Client: The target is a glycoside-hydrolase family GH114 TIM-barrel domain-containing protein from Spirochaetales, possibly just one domain of it.

Target sequence: MNYDLLIIDLFSNASTSLSQSDVSSLKTKQNGGTRLVIAYMSIGEAENYRFYWKQDWKTGSPSWLREENPEWPGNYAVRYWHPDWKKIIYGNSDAYLDRILAAGFDGVYLDKIDVFEYFEK

Starting nanobody, numbered sequentially along the chain: QVQLQESGGGLVQAGGSLRLSCAASGRLSVILSDGWYRQAPGKERELVATIDIFRFTKYADSVRGRFTIARDNAKNTVYLQMNSLNPEDTAVYYCNAHAVSIRDGDEYDYWGQGTQVTVSS

Consultant: All structures and binding outcomes here are computed predictions, not measurements.

Client: In the first round, would S29T in CDR1 and I53V in CDR2 hurt how this binder sticks to the target?

Consultant: Yes, they're predicted to hurt. The binder's I53 rests against target I7, which the shorter valine hardly reaches, so lost hydrophobic contact may be responsible. Position 29 only grazes the target either way. We keep the starting design.

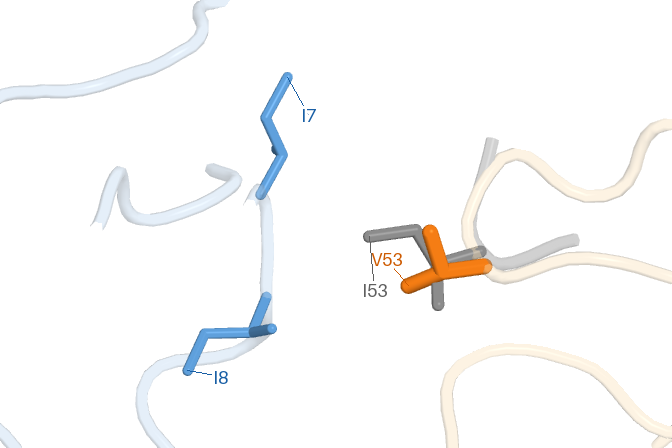
I53V near target I7 and I8, with the old side chain gray, the new one orange and target residues blue. These views use one predicted model apiece and draw its polar contacts as dashes; some don't hold up in repeat predictions, and the text doesn't count them.

Client: Predict the direction in which G105Y and D106E, both in CDR3, shift affinity.

Consultant: Downward; affinity likely drops. Originally, the backbone of G105 hydrogen-bonds to target R35, and D106 lies against target Q30. The variant has no reliable modelled placement, so crowding by the tyrosine is only a guess.

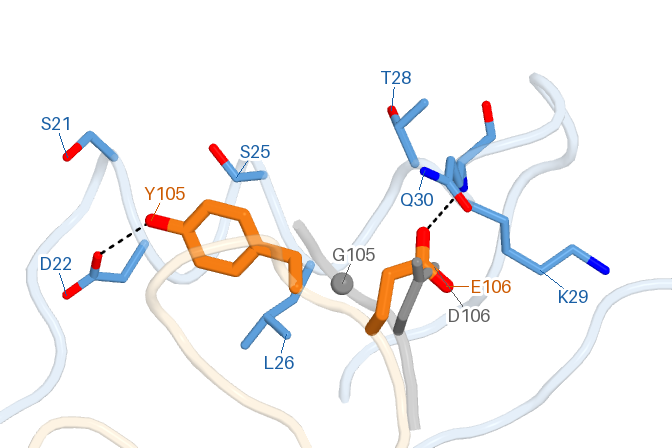
G105Y and D106E beside target S25, L26, K29 and Q30.

Client: Do R55N in CDR2 and S101T in CDR3 cost us anything in binding?

Consultant: Yes, a loss is predicted. R55 forms a salt bridge with target E47, hydrogen-bonds to Y49 and N75, and leans on W72, whereas S101 merely brushes target L26. Asparagine lacks arginine's reach and charge, making it the likelier culprit, though the variant's position on the target is uncertain.

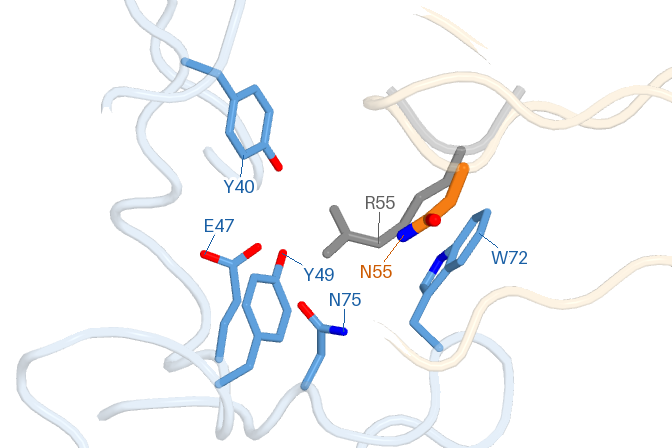
R55N among target E47, Y49, W72 and N75.

Client: Would I51D in CDR2 and E107T in CDR3 hurt binding?

Consultant: No, likely no real effect. Aspartate gives up I51's contact with target W72. Threonine keeps E107's contact with target Y3 and adds packing and a backbone hydrogen bond at target M1. Meanwhile, binder I53 trades target I7 for Y40. Gains and losses may cancel, and neither replacement is kept.

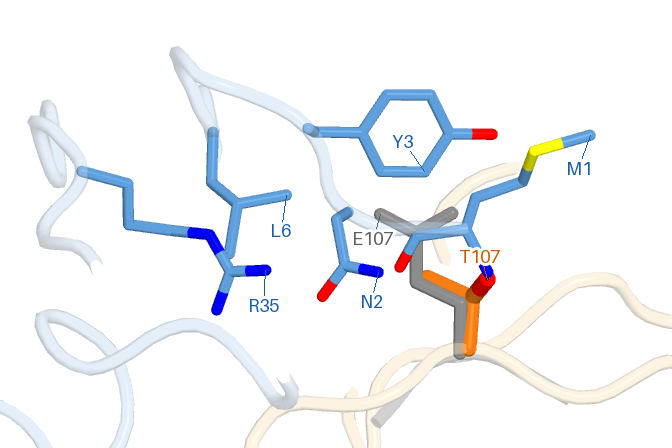
E107T near target M1, Y3 and R35.

Client: Which way do I102Y and D106T in CDR3 shift affinity?

Consultant: Downward, by the prediction. I102 sits against target L18 and D22, and D106 against Q30. A tyrosine ring may not fit where the isoleucine does, but the variant can't be placed with confidence, so either replacement could be responsible.

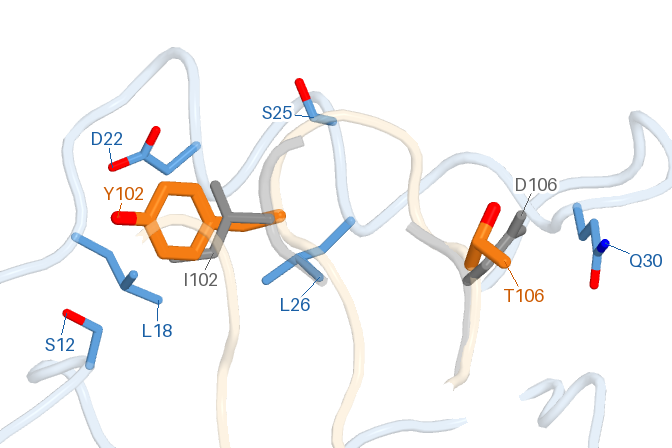
I102Y and D106T near target L18, D22, L26 and Q30.

Client: Do I51V and F54I in CDR2 cost us anything?

Consultant: No, they're predicted to gain binding. Valine preserves the contact with target W72. Isoleucine still meets target I7 and Y109, though it drops the phenylalanine's contact with Y40. Binder E107 also gains a salt bridge to target R35. Smaller hydrophobic side chains may let the binder settle better, but neither can take sole credit. Both carry forward into the best design so far.

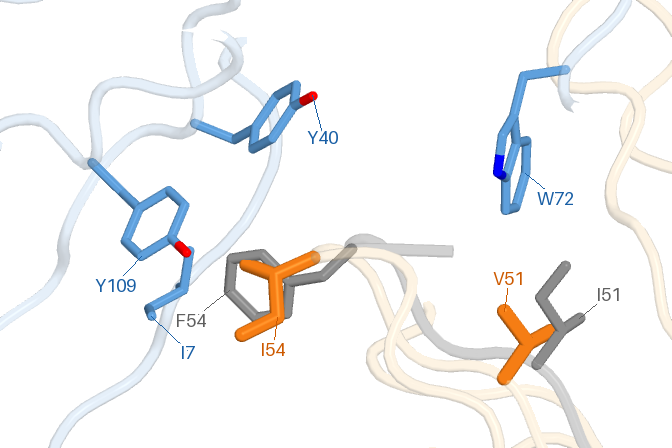
F54I and I51V with target I7, Y40, W72 and Y109.

Client: On that design, would I53Y in CDR2 and D104H in CDR3 hurt?

Consultant: Yes, they're predicted to hurt badly. Tyrosine leaves target I7 for I8, D9 and Y40, and hydrogen-bonds to D9. D104 lies against target Q30 with a backbone-to-backbone hydrogen bond, while histidine only skims target S25 and T28. The new contacts apparently don't make up for those surrendered.

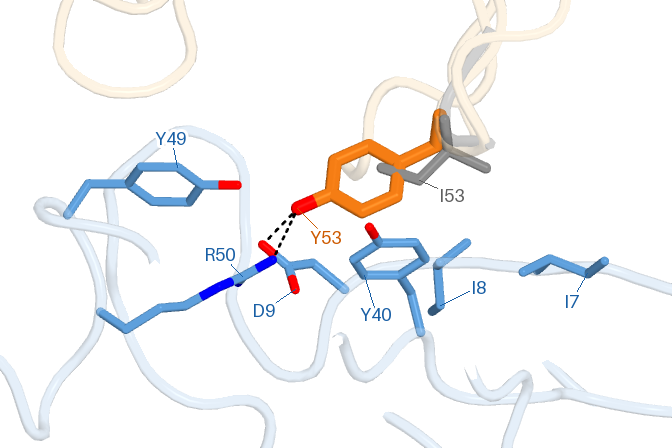
I53Y near target I7, I8, D9 and Y40.

Client: Predict how V100Q and E107I in CDR3 shift affinity.

Consultant: Downward; affinity likely drops sharply. V100 touches target leucines L6 and L26, but the polar glutamine retains only L26. Isoleucine swaps E107's salt bridge with target R35 for packing against M1 and Y3. Binder L32 also loses target L6, and G105 loses its bond to R35. I suspect that disturbing this hydrophobic cluster matters.

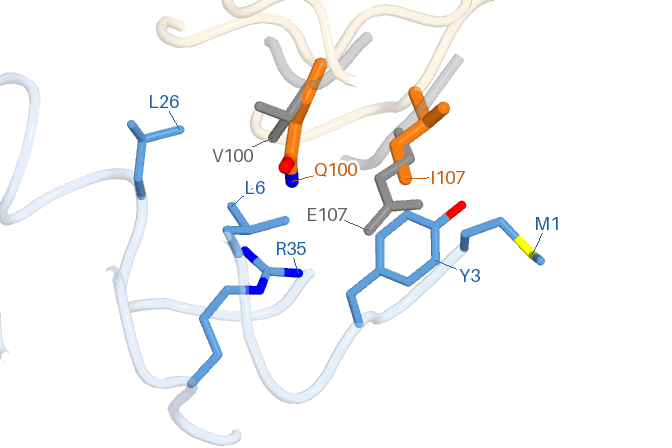
E107I and V100Q with target M1, Y3, L6, L26 and R35.

Client: Do V51P and I53D in CDR2 cost us binding?

Consultant: Yes, a large loss is expected. Proline lets go of target W72, and aspartate abandons target I7, only grazing W72. Nearby, binder I54 loses target Y109, and R55 loses salt bridges to target E45 and E47. A constrained backbone and a charge in place of a hydrophobic side chain could together unsettle the loop.

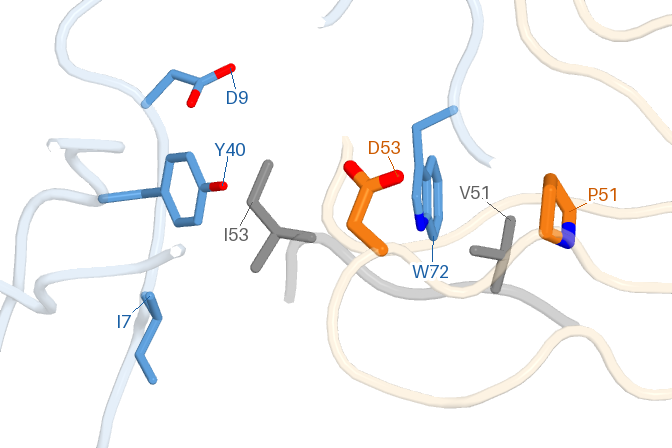
I53D and V51P near target I7, D9, Y40 and W72.

Client: Would G26R and L32W in CDR1 hurt?

Consultant: Yes, they're predicted to hurt. Position 26 stays peripheral, brushing target S12 instead of N13. Tryptophan keeps L32's contact with target L6 and adds Y3, so the contacts don't explain the decline. The ring's bulk or the loss of a flexible glycine might.

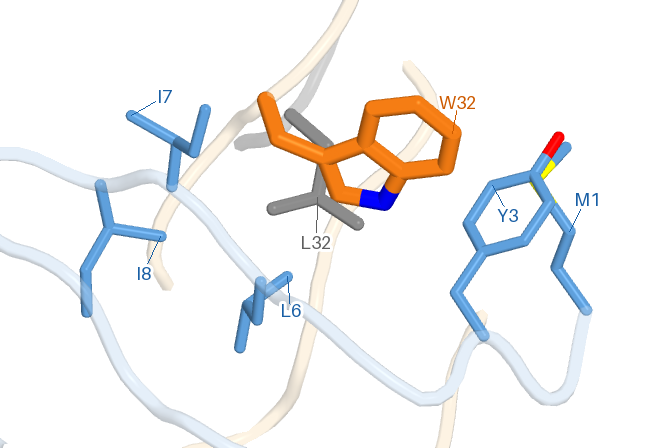
L32W near target Y3, L6, I7 and I8.

Client: In which direction do S29R and V30L in CDR1 move affinity?

Consultant: Downward; it likely drops. S29 skims target S12 and N13, and arginine finds no lasting partner. V30 nestles against target I8 and L18, while leucine touches S12 and L18 but misses I8. A side chain that branches close to the backbone may fit this spot better.

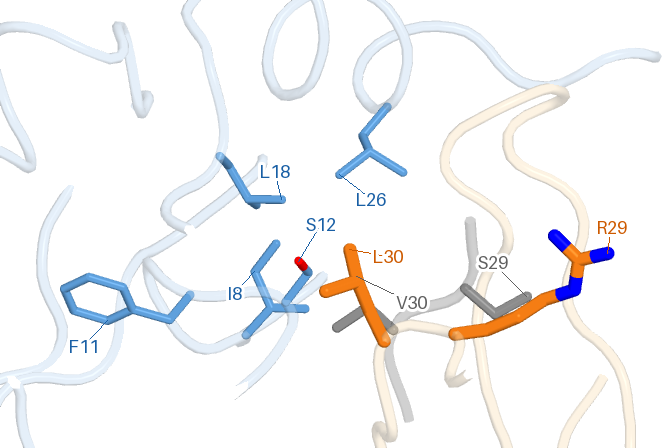
V30L and S29R near target I8, S12 and L18.

Client: Is there a binding cost to I53V and I54D in CDR2?

Consultant: Yes, a heavy one is predicted. Valine again scarcely reaches target I7, and aspartate loses I54's hold on target I7 and Y109. A carboxylate is a poor partner for those nonpolar surfaces, and the pair leaves this patch largely uncovered.

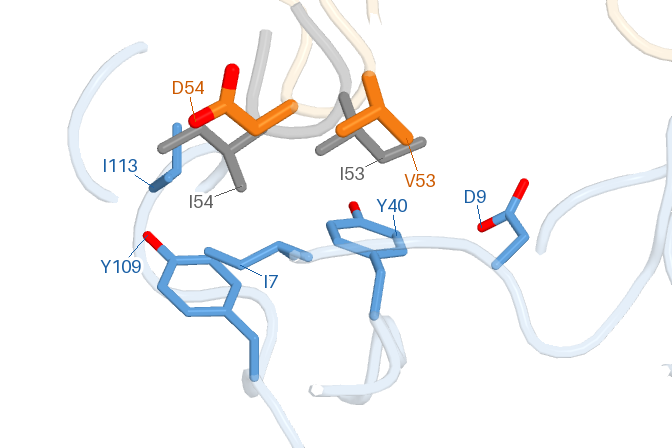
I54D and I53V near target I7, D9, Y40 and Y109.

Client: Would L32F in CDR1 and D104L in CDR3 hurt?

Consultant: Yes, weaker binding is predicted. Like tryptophan, phenylalanine touches target Y3 as well as L6. Leucine at 104, like histidine, loses the packing and backbone bond with target Q30, and binder I102 loses a backbone hydrogen bond to target S25. Aspartate may help hold CDR3 in a shape that allows those bonds.

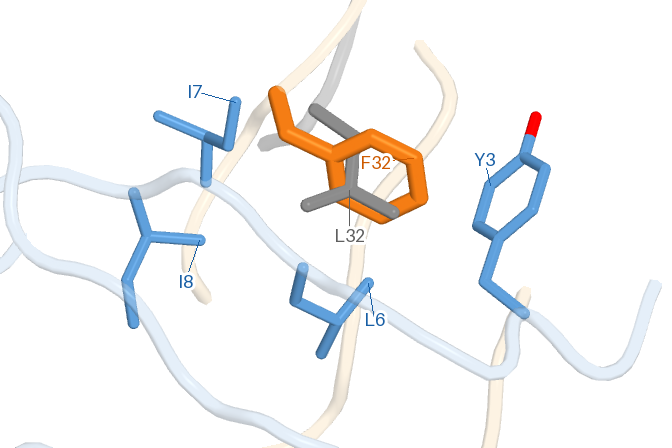
L32F near target Y3, L6, I7 and I8.

Client: Predict the direction for L28G in CDR1 and T57I in CDR2.

Consultant: Upward; affinity likely rises. Position 28 has no persistent target contact before or after, and isoleucine at 57 just reaches target W72, where threonine had no steady partner. Binder I53 adds target I8, while E107 loses its salt bridge with R35. These small changes don't clearly explain the gain, though glycine may relax CDR1. Both replacements join the best design so far.

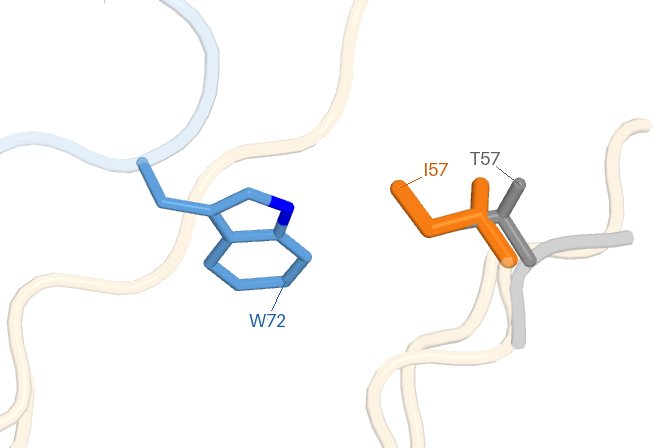
T57I beside target W72.

Client: From there, do I53M in CDR2 and G105D in CDR3 cost us anything?

Consultant: Yes, binding is predicted to fall. Methionine keeps target I8 and adds D9 and Y40, but leaves I7. Aspartate turns G105's backbone bond with target R35 into a salt bridge and hydrogen-bonds to target M1 and Q30. However, binder D104 loses Q30, and V100 loses L6. The added polar contacts seem not to repay those losses.

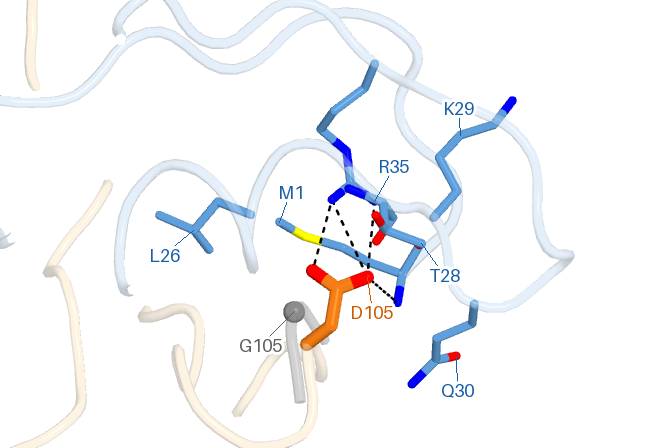
G105D near target M1, Q30 and R35.

Client: Would V30I in CDR1 and S101E in CDR3 hurt?

Consultant: No, likely no real effect. Isoleucine, branched like valine, keeps target I8 and L18, though not S12. Position 101 only grazes target L26 either way, which may be why a charge is tolerated. Binder E107 regains target R35, while I102 loses L26. Neither replacement is kept.

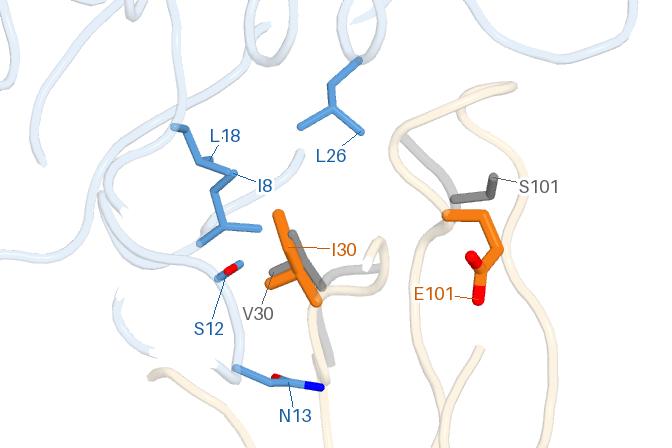
V30I and S101E near target I8, S12, L18 and L26.

Client: Which design comes out best overall?

Consultant: The one carrying L28G, I51V, F54I and T57I. It's predicted to bind far better than the start, with moderate confidence in the modelled interface.

Final sequence: QVQLQESGGGLVQAGGSLRLSCAASGRGSVILSDGWYRQAPGKERELVATVDIIRFIKYADSVRGRFTIARDNAKNTVYLQMNSLNPEDTAVYYCNAHAVSIRDGDEYDYWGQGTQVTVSS

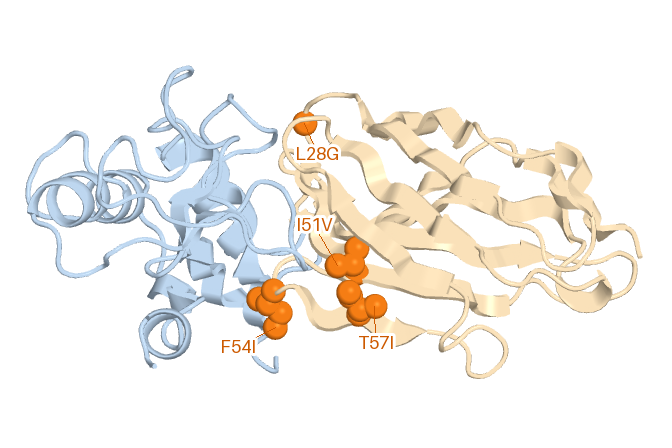
The final complex, with the target pale blue, the binder pale orange and side chains that differ from the start as orange spheres.

Client: So what does this target want from a binder?

Consultant: The predictions favor aliphatic side chains over its hydrophobic surface. In CDR1, that means valine or isoleucine at 30 against target I8 and L18, and L32 against L6. In CDR2, it means isoleucines at 53 and 54, covering target I7, I8 and Y109. In CDR3, V100 and I102 share target L26, with V100 also reaching L6.

They also favor keeping the polar anchors. Binder R55 pairs with target E47, hydrogen-bonds to Y40 and N75, and lies on W72, despite the like charge of target K112 nearby. Framework N73 hydrogen-bonds to target Y49, and the backbones of D104 and G105 engage target Q30 and R35. E107's salt bridge appears optional.

They lean against aromatics at 32, 53 or 102, aspartate at 53 or 54, proline at 51, glutamine at 100, and replacing R55, D104 or G105. Every round pairs replacements, so these preferences are inferences, but extra contacts seem to help little when established ones are displaced.